Biochemist: The target is a pentatricopeptide repeat superfamily protein from fabids, possibly a single domain of it: MGFHSQVFVVSAVIDAYAKCGDIGSARMTFSQSFRSGDVVIYNAMIMACAHHGLDKEAMGIFEKMKLARIKPSQATYVSVISACGHVGQVDLGRLLFESMNSDSKMETISEDIYGCIVDMLSRSGYLEDARQMIEGMPYTPWPAILRSLLSGCRIHGNIELGEWTAKRLVQLVPENDVPYVLLSKVYSEGGSWEDATKIRREMIERGVLKNTGYSWIEV

The starting nanobody, numbered sequentially along its chain, is: QVQLQESGGGLVQPGGSLRLSCAASGSTISGYDVGWYRQDPGKGRELVALILDDGLAFYAGSVKGRFTISRDNAKNTVYLEMSSLKPEDTAVYYCNASYMAGGRRTGQFWGQGTQVTVSS

The predicted pose of the binder on its target:
Amino acid sequence: MGFHSQVFVVSAVIDAYAKCGDIGSARMTFSQSFRSGDVVIYNAMIMACAHHGLDKEAMGIFEKMKLARIKPSQATYVSVISACGHVGQVDLGRLLFESMNSDSKMETISEDIYGCIVDMLSRSGYLEDARQMIEGMPYTPWPAILRSLLSGCRIHGNIELGEWTAKRLVQLVPENDVPYVLLSKVYSEGGSWEDATKIRREMIERGVLKNTGYSWIEV
Amino acid sequence: QVQLQESGGGLVQPGGSLRLSCAASGSTISGYDVGWYRQDPGKGRELVALILDDGLAFYAGSVKGRFTISRDNAKNTVYLEMSSLKPEDTAVYYCNASYMAGGRRTGQFWGQGTQVTVSS
């Protein structure tokens, strides 16, 4: 009766500790709660490990849940693929994505899975592979997935794909400053200062102002 | 500084078995994650199996249940036991060792590869 509400509270506490940098308290909370057998608690702890670059611990917890006969959910795969992304273990992340497909015969792969695989590929510089994933998925691209690719284009200096991505992102969120700012950085960091100036001028001419709802601080 | 040498490839009939070995020299394989990759001519390398330094193993769906990766740190060697081989398994197989430095996966070392051919 009250156990389900306790599970969601516990998972939120684990997440909060991880985001505050206190992985030790997240572990303690998990150790006190994992016996409930709820996949949500396992997913929270795996994601906490991912945020701290503890990919081996994340994989160990994934194995622990399977040995406890707790069926991994798509959220579980988001967590383990994210762990791969944070440490640059791209090949393992791809293998986990493909393994989920084989095991989940009837389930449609969620947008969250595509989001995390694209984010992993983009962070690690596999930008064309990320583009192909976006073009091949059975969903219309959304702002967050395009922002992940655009951020990757900035980090890895891919001007052409940055332009492609920013164009599409502007079409989806025309009042948002993020695509203009990110594309300007793609240009300036790639040495195309005239283009960087031009895109910033275009943002101003269209009346696009800084939007506090889209923060650069989160990474 | 680790150097890797694959062996155990060859020609085998469908349904047959092979055991690939990845022998390390110049450094211990202990502490490395080791993967077996395969590559068709003109294509990229695909991860087939991965064994972490603590022994946890992962497999591509196409080989799950047919291939087994294992490590013997005392012999400085990683193995890929391949059974129920199919013509689709025909490829050059490469061993890869990698480790973490500075909190990220870094330092990758490749062998020269060993040919596996499955044909009737």

Structural biologist: All structures and outcomes here come from computation, not from measurement.

Biochemist: What happens when the nanobody takes Leu52Asp and Tyr59Phe in CDR2, with Arg104Trp in CDR3?

Structural biologist: It ranks far worse, with no reliable binding pose. In the starting design, our reference, Leu52 rests against target Lys56 and Met59, Tyr59 grazes target Leu95, and Arg104 hydrogen-bonds to the backbone of target His86. Losing either the hydrophobic contact or that bond could be responsible.

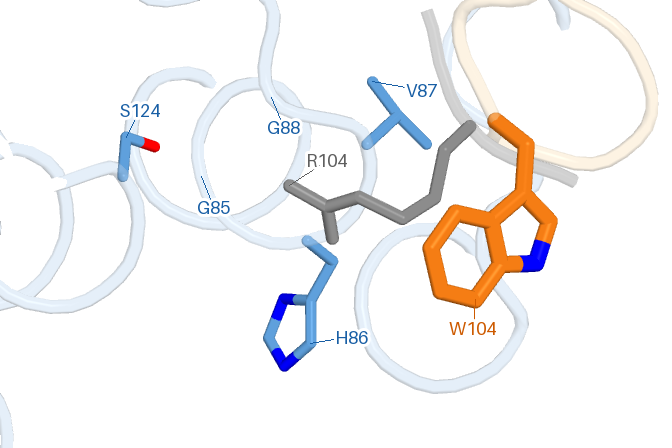
Arg104Trp, overlaid on the reference pose near target His86 and Val87, with the old side chain gray, the new one orange and target residues blue. These views use one predicted model apiece and draw its polar contacts as dashes; a bond that most other predictions lack is treated as absent in the text.

Biochemist: And Asp33Glu, in CDR1?

Structural biologist: That is expected to be a much weaker binder. Asp33 forms a salt bridge with target Lys56, while the mutant has no dependable pose. The charge is unchanged, so the extra length may be what fits poorly.

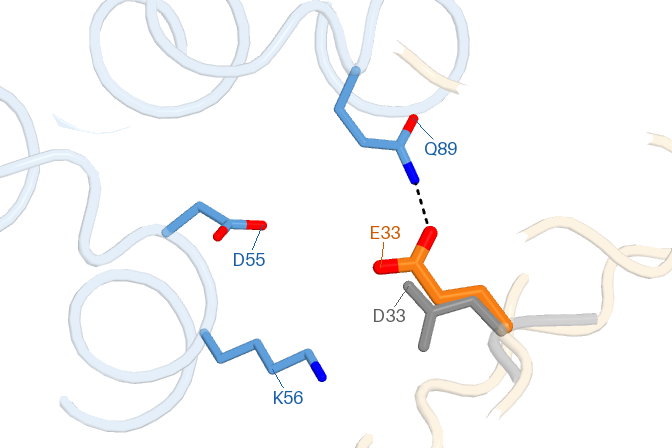
Asp33Glu beside target Asp55, Lys56 and Gln89.

Biochemist: How about Asp53Glu and Leu56His in CDR2, plus Ser98Ala in CDR3?

Structural biologist: By the model, this candidate is far less likely to bind, and its placement is uncertain. In the reference, Asp53 also pairs with target Lys56, Leu56 lies against target Met59 and Glu63, and Ser98 has no stable partner. That makes the CDR2 mutations the likelier culprits.

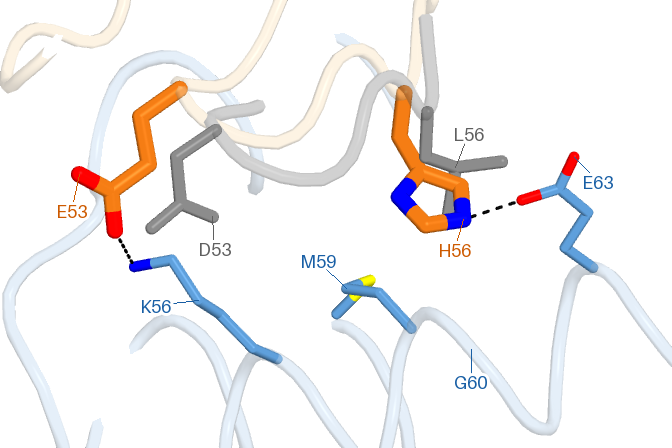
Leu56His and Asp53Glu near target Lys56, Met59 and Glu63.

Biochemist: What about Asp33Asn with Leu50Met and Asp53Tyr in CDR2?

Structural biologist: It ranks far worse and finds no convincing pose. Both acids that pair with target Lys56 disappear, and Leu50, which touches target Leu92, becomes more flexible. Leaving the lysine without a countercharge is a plausible cause, though not an isolated one.

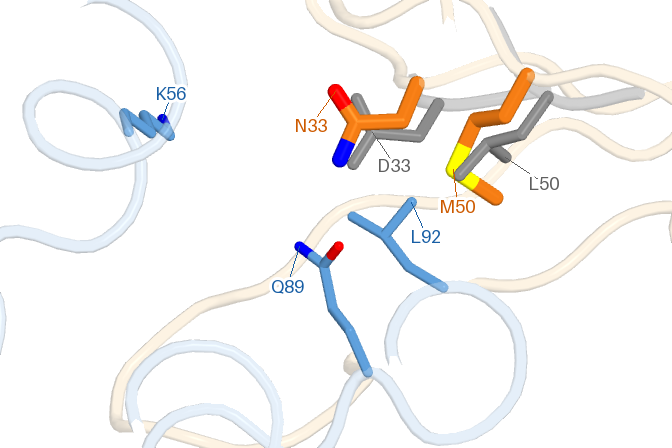
Leu50Met and Asp33Asn with target Lys56, Gln89 and Leu92.

Biochemist: What does Tyr59Trp do?

Structural biologist: The ranking is essentially unchanged, so the reference stays. Either ring only brushes target Leu95, and the added bulk gains nothing.

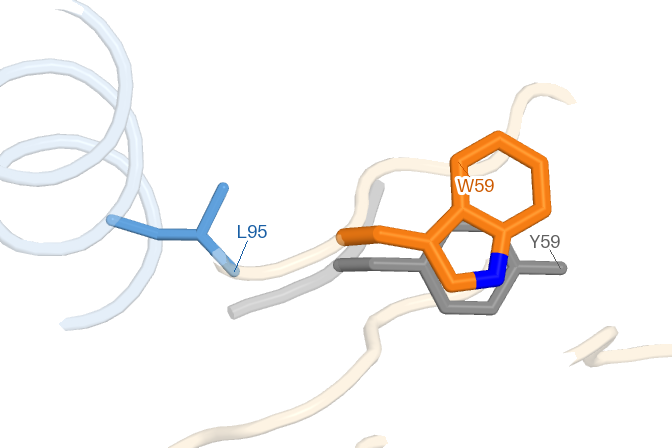
Tyr59Trp next to target Leu95.

Biochemist: Take Leu50Trp and Leu56Lys, with Arg105Ile in CDR3.

Structural biologist: A much weaker binder is expected, with no trustworthy pose. Tryptophan might crowd target Leu92, and lysine puts a charge near target Met59. Arg105 bonds backbone to backbone with target Val87 and leans on target Gln89, an arrangement that branched isoleucine could disturb. These effects cannot be separated.

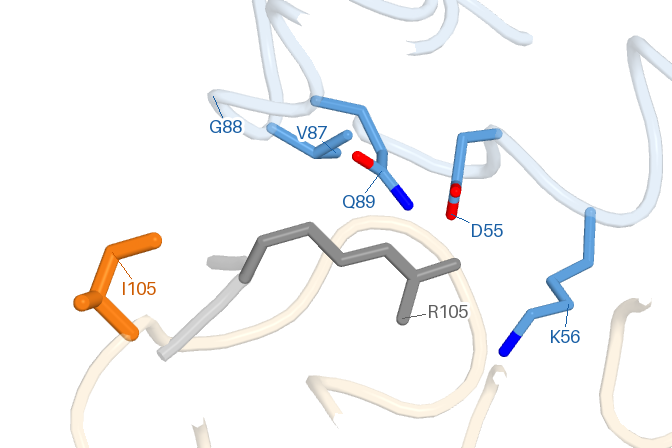
Arg105Ile, overlaid on the reference pose near target Val87, Gly88 and Gln89.

Biochemist: And Arg104Ile alone?

Structural biologist: It ranks far worse, without a credible pose. Isoleucine's side chain cannot donate arginine's hydrogen bond to the backbone of target His86, which suggests that bond helps anchor CDR3.

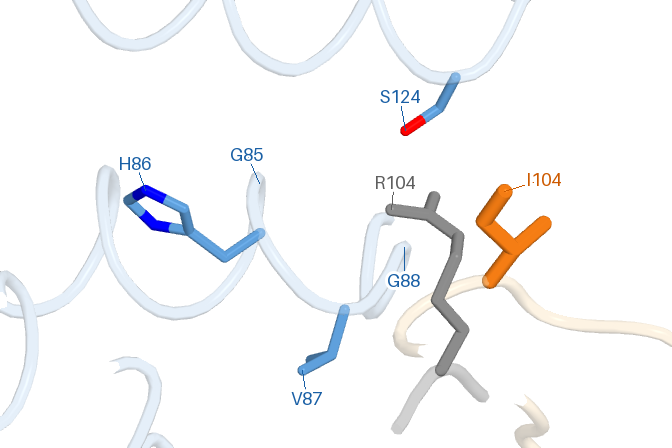
Arg104Ile near target Gly85, His86 and Val87.

Biochemist: How does Tyr59Arg fare?

Structural biologist: About level with the reference, which we keep. Arginine skims target Leu95 just as tyrosine does, so this position seems too peripheral for charge to matter.

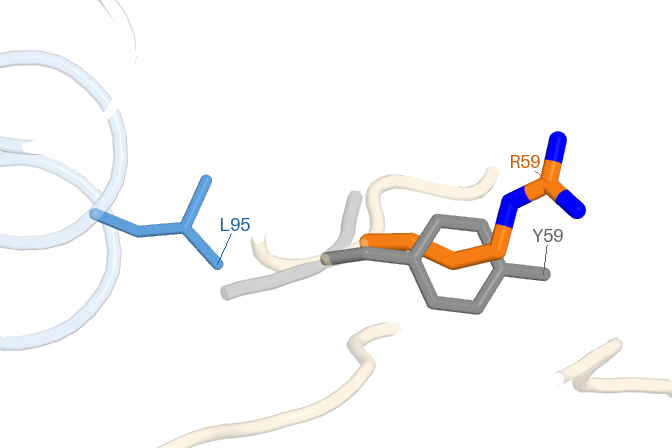
Tyr59Arg next to target Leu95.

Biochemist: What of Leu50Phe, Leu52Glu and Arg105Tyr?

Structural biologist: The model makes binding far less likely and settles on no pose. The reference's contacts with target Leu92, Met59 and Gln89 are all at stake. Like the earlier Leu52Asp, this puts an acid against methionine, but neither acid appears alone, so blaming them is tentative.

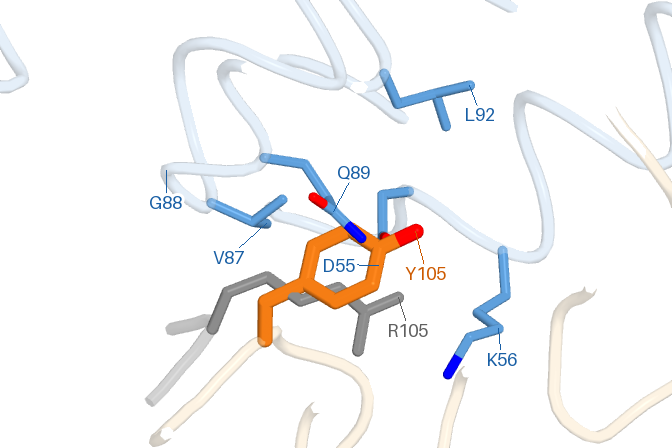
Arg105Tyr, overlaid on the reference pose near target Val87, Gln89 and Leu92.

Biochemist: And Arg104Met?

Structural biologist: Expected to be a much weaker binder, with no reliable pose. Methionine is long and flexible like arginine, but lacks the charged tip that can bond to target His86. Together with the isoleucine result, this implies that a hydrophobic chain is not enough.

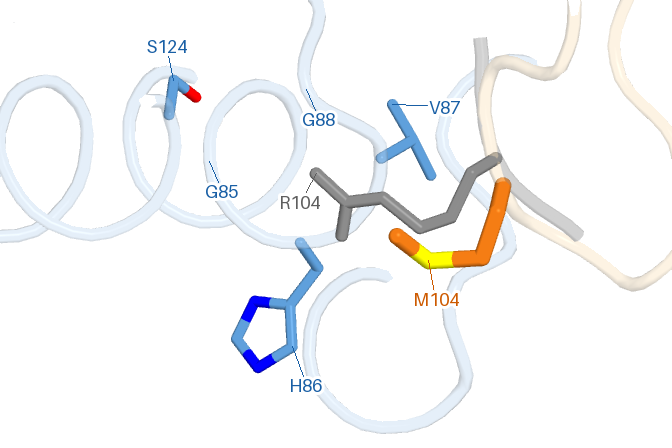
Arg104Met near target Gly85, His86 and Val87.

Biochemist: What does Leu56Ile give?

Structural biologist: It ranks better and becomes the reference. Leucine touches target Met59 and Glu63 on one helix, whereas isoleucine keeps only Glu63. The contacts do not explain the gain, though branching nearer the backbone might steady CDR2.

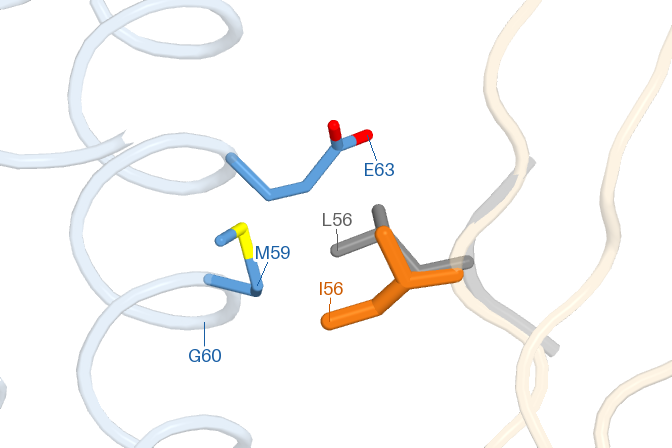
Leu56Ile facing target Met59, Gly60 and Glu63.

Biochemist: On that background, what about Asp33Asn, Asp54Gln in CDR2 and Gly103Arg in CDR3?

Structural biologist: This is expected to be a stronger binder, and all three carry forward. Asp54 has no lasting contact, but Gln54 lies along target Lys56 and hydrogen-bonds to its backbone. Asn33 gives up the salt bridge to that lysine and a hydrogen bond to target Gln89, while Arg103 merely grazes target His86. Elsewhere, Ile56 picks up target Met59 as the nanobody's Phe58 loses it, and Arg105 loses its backbone bond. Gln54 may outweigh the losses, especially with Asp53 still present, but no mutation can be credited alone.

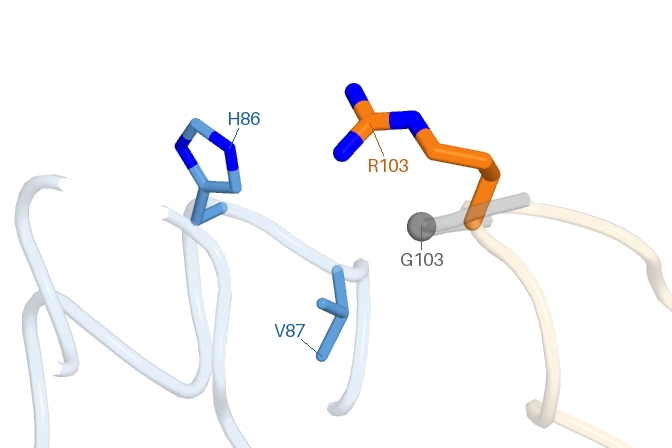
Gly103Arg beside target His86 and Val87.

Biochemist: What happens with Leu52Tyr?

Structural biologist: By the model it is more likely to bind, making it the new reference. Leucine here reaches only target Met59. Tyrosine spreads across target Asp55, Lys56, Met59 and Leu92 and hydrogen-bonds to Asp55, so a ring with a polar tip seems to suit this mixed surface. Phe58 regains target Met59, although Ile56 loses it and the nanobody's Met100 leaves target Gln89.

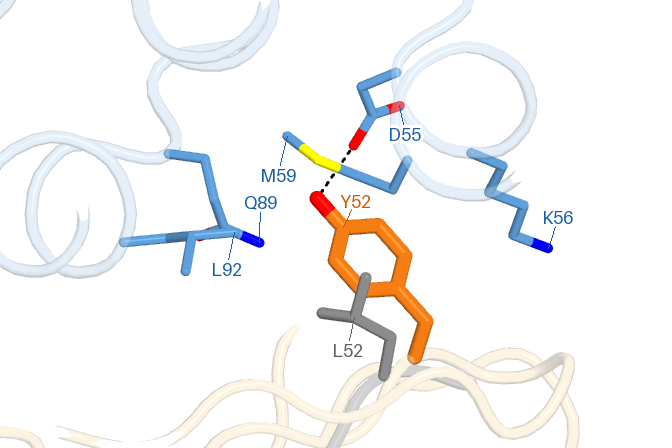
Leu52Tyr among target Asp55, Lys56, Met59 and Leu92.

Biochemist: And Tyr52Leu, Ile56Val and Tyr59Ser together?

Structural biologist: That candidate ranks far worse. Position 52 shrinks back to touching only target Met59, forfeiting the bond to target Asp55. Val56 still meets target Glu63, Ser59 still skims target Leu95, and Phe58 gains contact with that leucine. Losing Tyr52 probably accounts for much of the drop, though the other mutations may contribute.

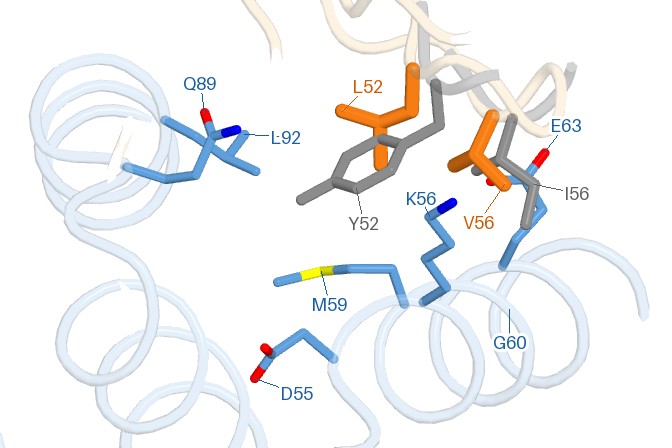
Tyr52Leu and Ile56Val near target Asp55, Lys56, Met59 and Glu63.

Biochemist: What about Phe58Tyr, in CDR2?

Structural biologist: It is expected to be a far weaker binder and has no dependable pose. Phe58 nestles among target Met59, Phe62, Leu92 and Leu96, all hydrophobic helix residues. An added hydroxyl would probably clash there or be buried without a partner.

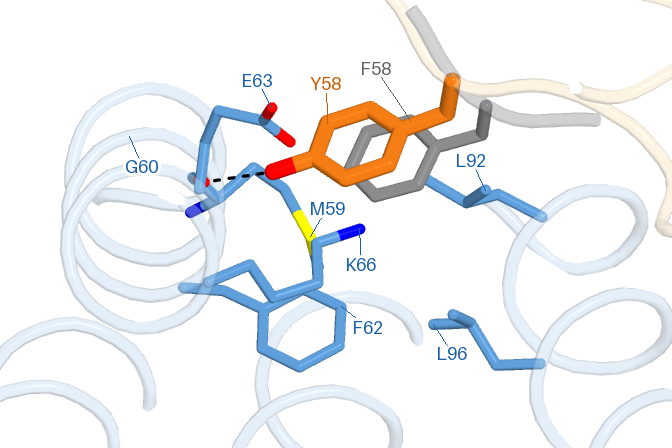
Phe58Tyr among target Met59, Phe62, Leu92 and Leu96.

Biochemist: How does Ser98Asn do?

Structural biologist: It ranks much the same and is not kept. Asparagine reaches target Gln89, in a loop, with a hydrogen bond that serine lacks. That bond may only just repay the cost of shedding water.

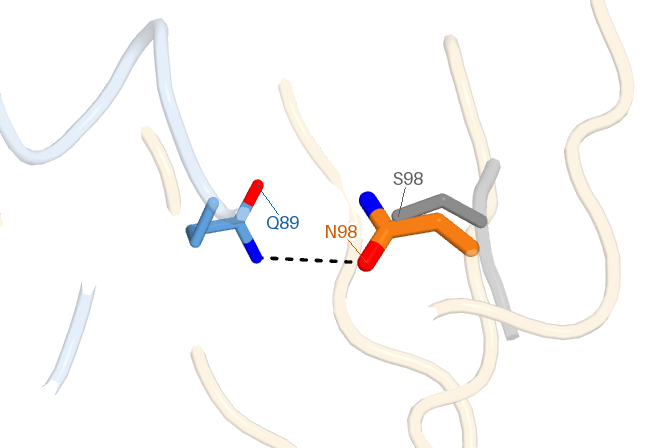
Ser98Asn beside target Gln89.

Biochemist: And Leu50Phe with Ser98Asn and Met100Tyr, both in CDR3?

Structural biologist: This ranks better and replaces the reference. Phe50 keeps leucine's contact with target Leu92 and adds target Gln89, to which Asn98 again bonds. Met100 rests on target Val87, whereas Tyr100 lies against target Asp55, Lys56 and Gln89, hydrogen-bonding to Asp55 and Gln89. Arg103 now meets target Gly53, and Arg104 meets target Val87. Since Asn98 alone makes no difference, the new rings probably help, separately or in concert with it.

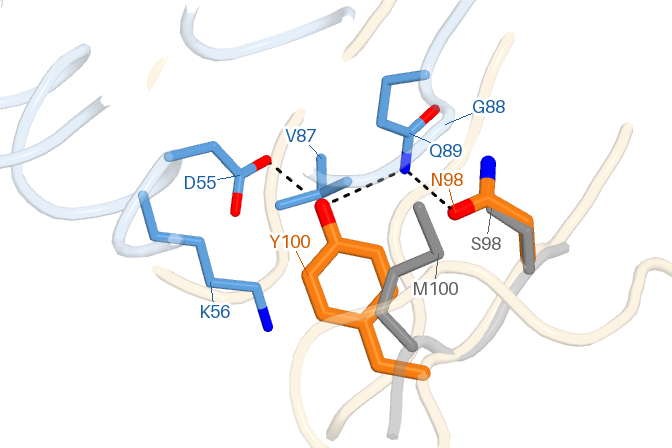
Met100Tyr and Ser98Asn near target Asp55, Lys56, Val87 and Gln89.

Biochemist: Which design is best overall?

Structural biologist: That last candidate, which ranks far above the start and has a confidently predicted interface. It carries Asp33Asn, Leu50Phe, Leu52Tyr, Asp54Gln, Leu56Ile, Ser98Asn, Met100Tyr and Gly103Arg: QVQLQESGGGLVQPGGSLRLSCAASGSTISGYNVGWYRQDPGKGRELVAFIYDQGIAFYAGSVKGRFTISRDNAKNTVYLEMSSLKPEDTAVYYCNANYYAGRRRTGQFWGQGTQVTVSS

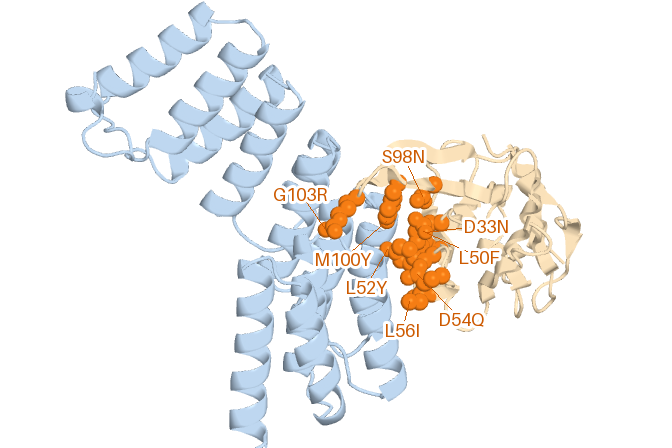
The whole final complex, with the target pale blue, the nanobody pale orange and side chains that differ from the start as orange spheres.

Biochemist: So what does this target want from a binder?

Structural biologist: The predictions favor a hydrophobic core with hydrogen bonds around it. Phe58 fills the patch at target Met59, Phe62, Leu92 and Leu96, with Phe50 alongside. In the framework, Leu47 covers target Asp91 and Leu95, and Tyr37 bonds to that aspartate. Tyrosines at 52 and 100 combine broad contact with bonds to target Asp55, while Asp53 and Gln54 hold target Lys56. Target Gln89 takes polar partners in Asn98 and Tyr100. Arginines at 103 to 105 line the edge, with Arg103 bonding to the backbone of target His52 and Arg105 again to that of target Val87. Isoleucine is preferred to leucine at 56, and position 59 is permissive.

The predictions argue against a hydroxyl on Phe58, glutamate at 33 and hydrophobic replacements for Arg104. Less certainly, since the evidence comes from combined mutations, they disfavor acids at 52 and replacing Asp53 or Arg105.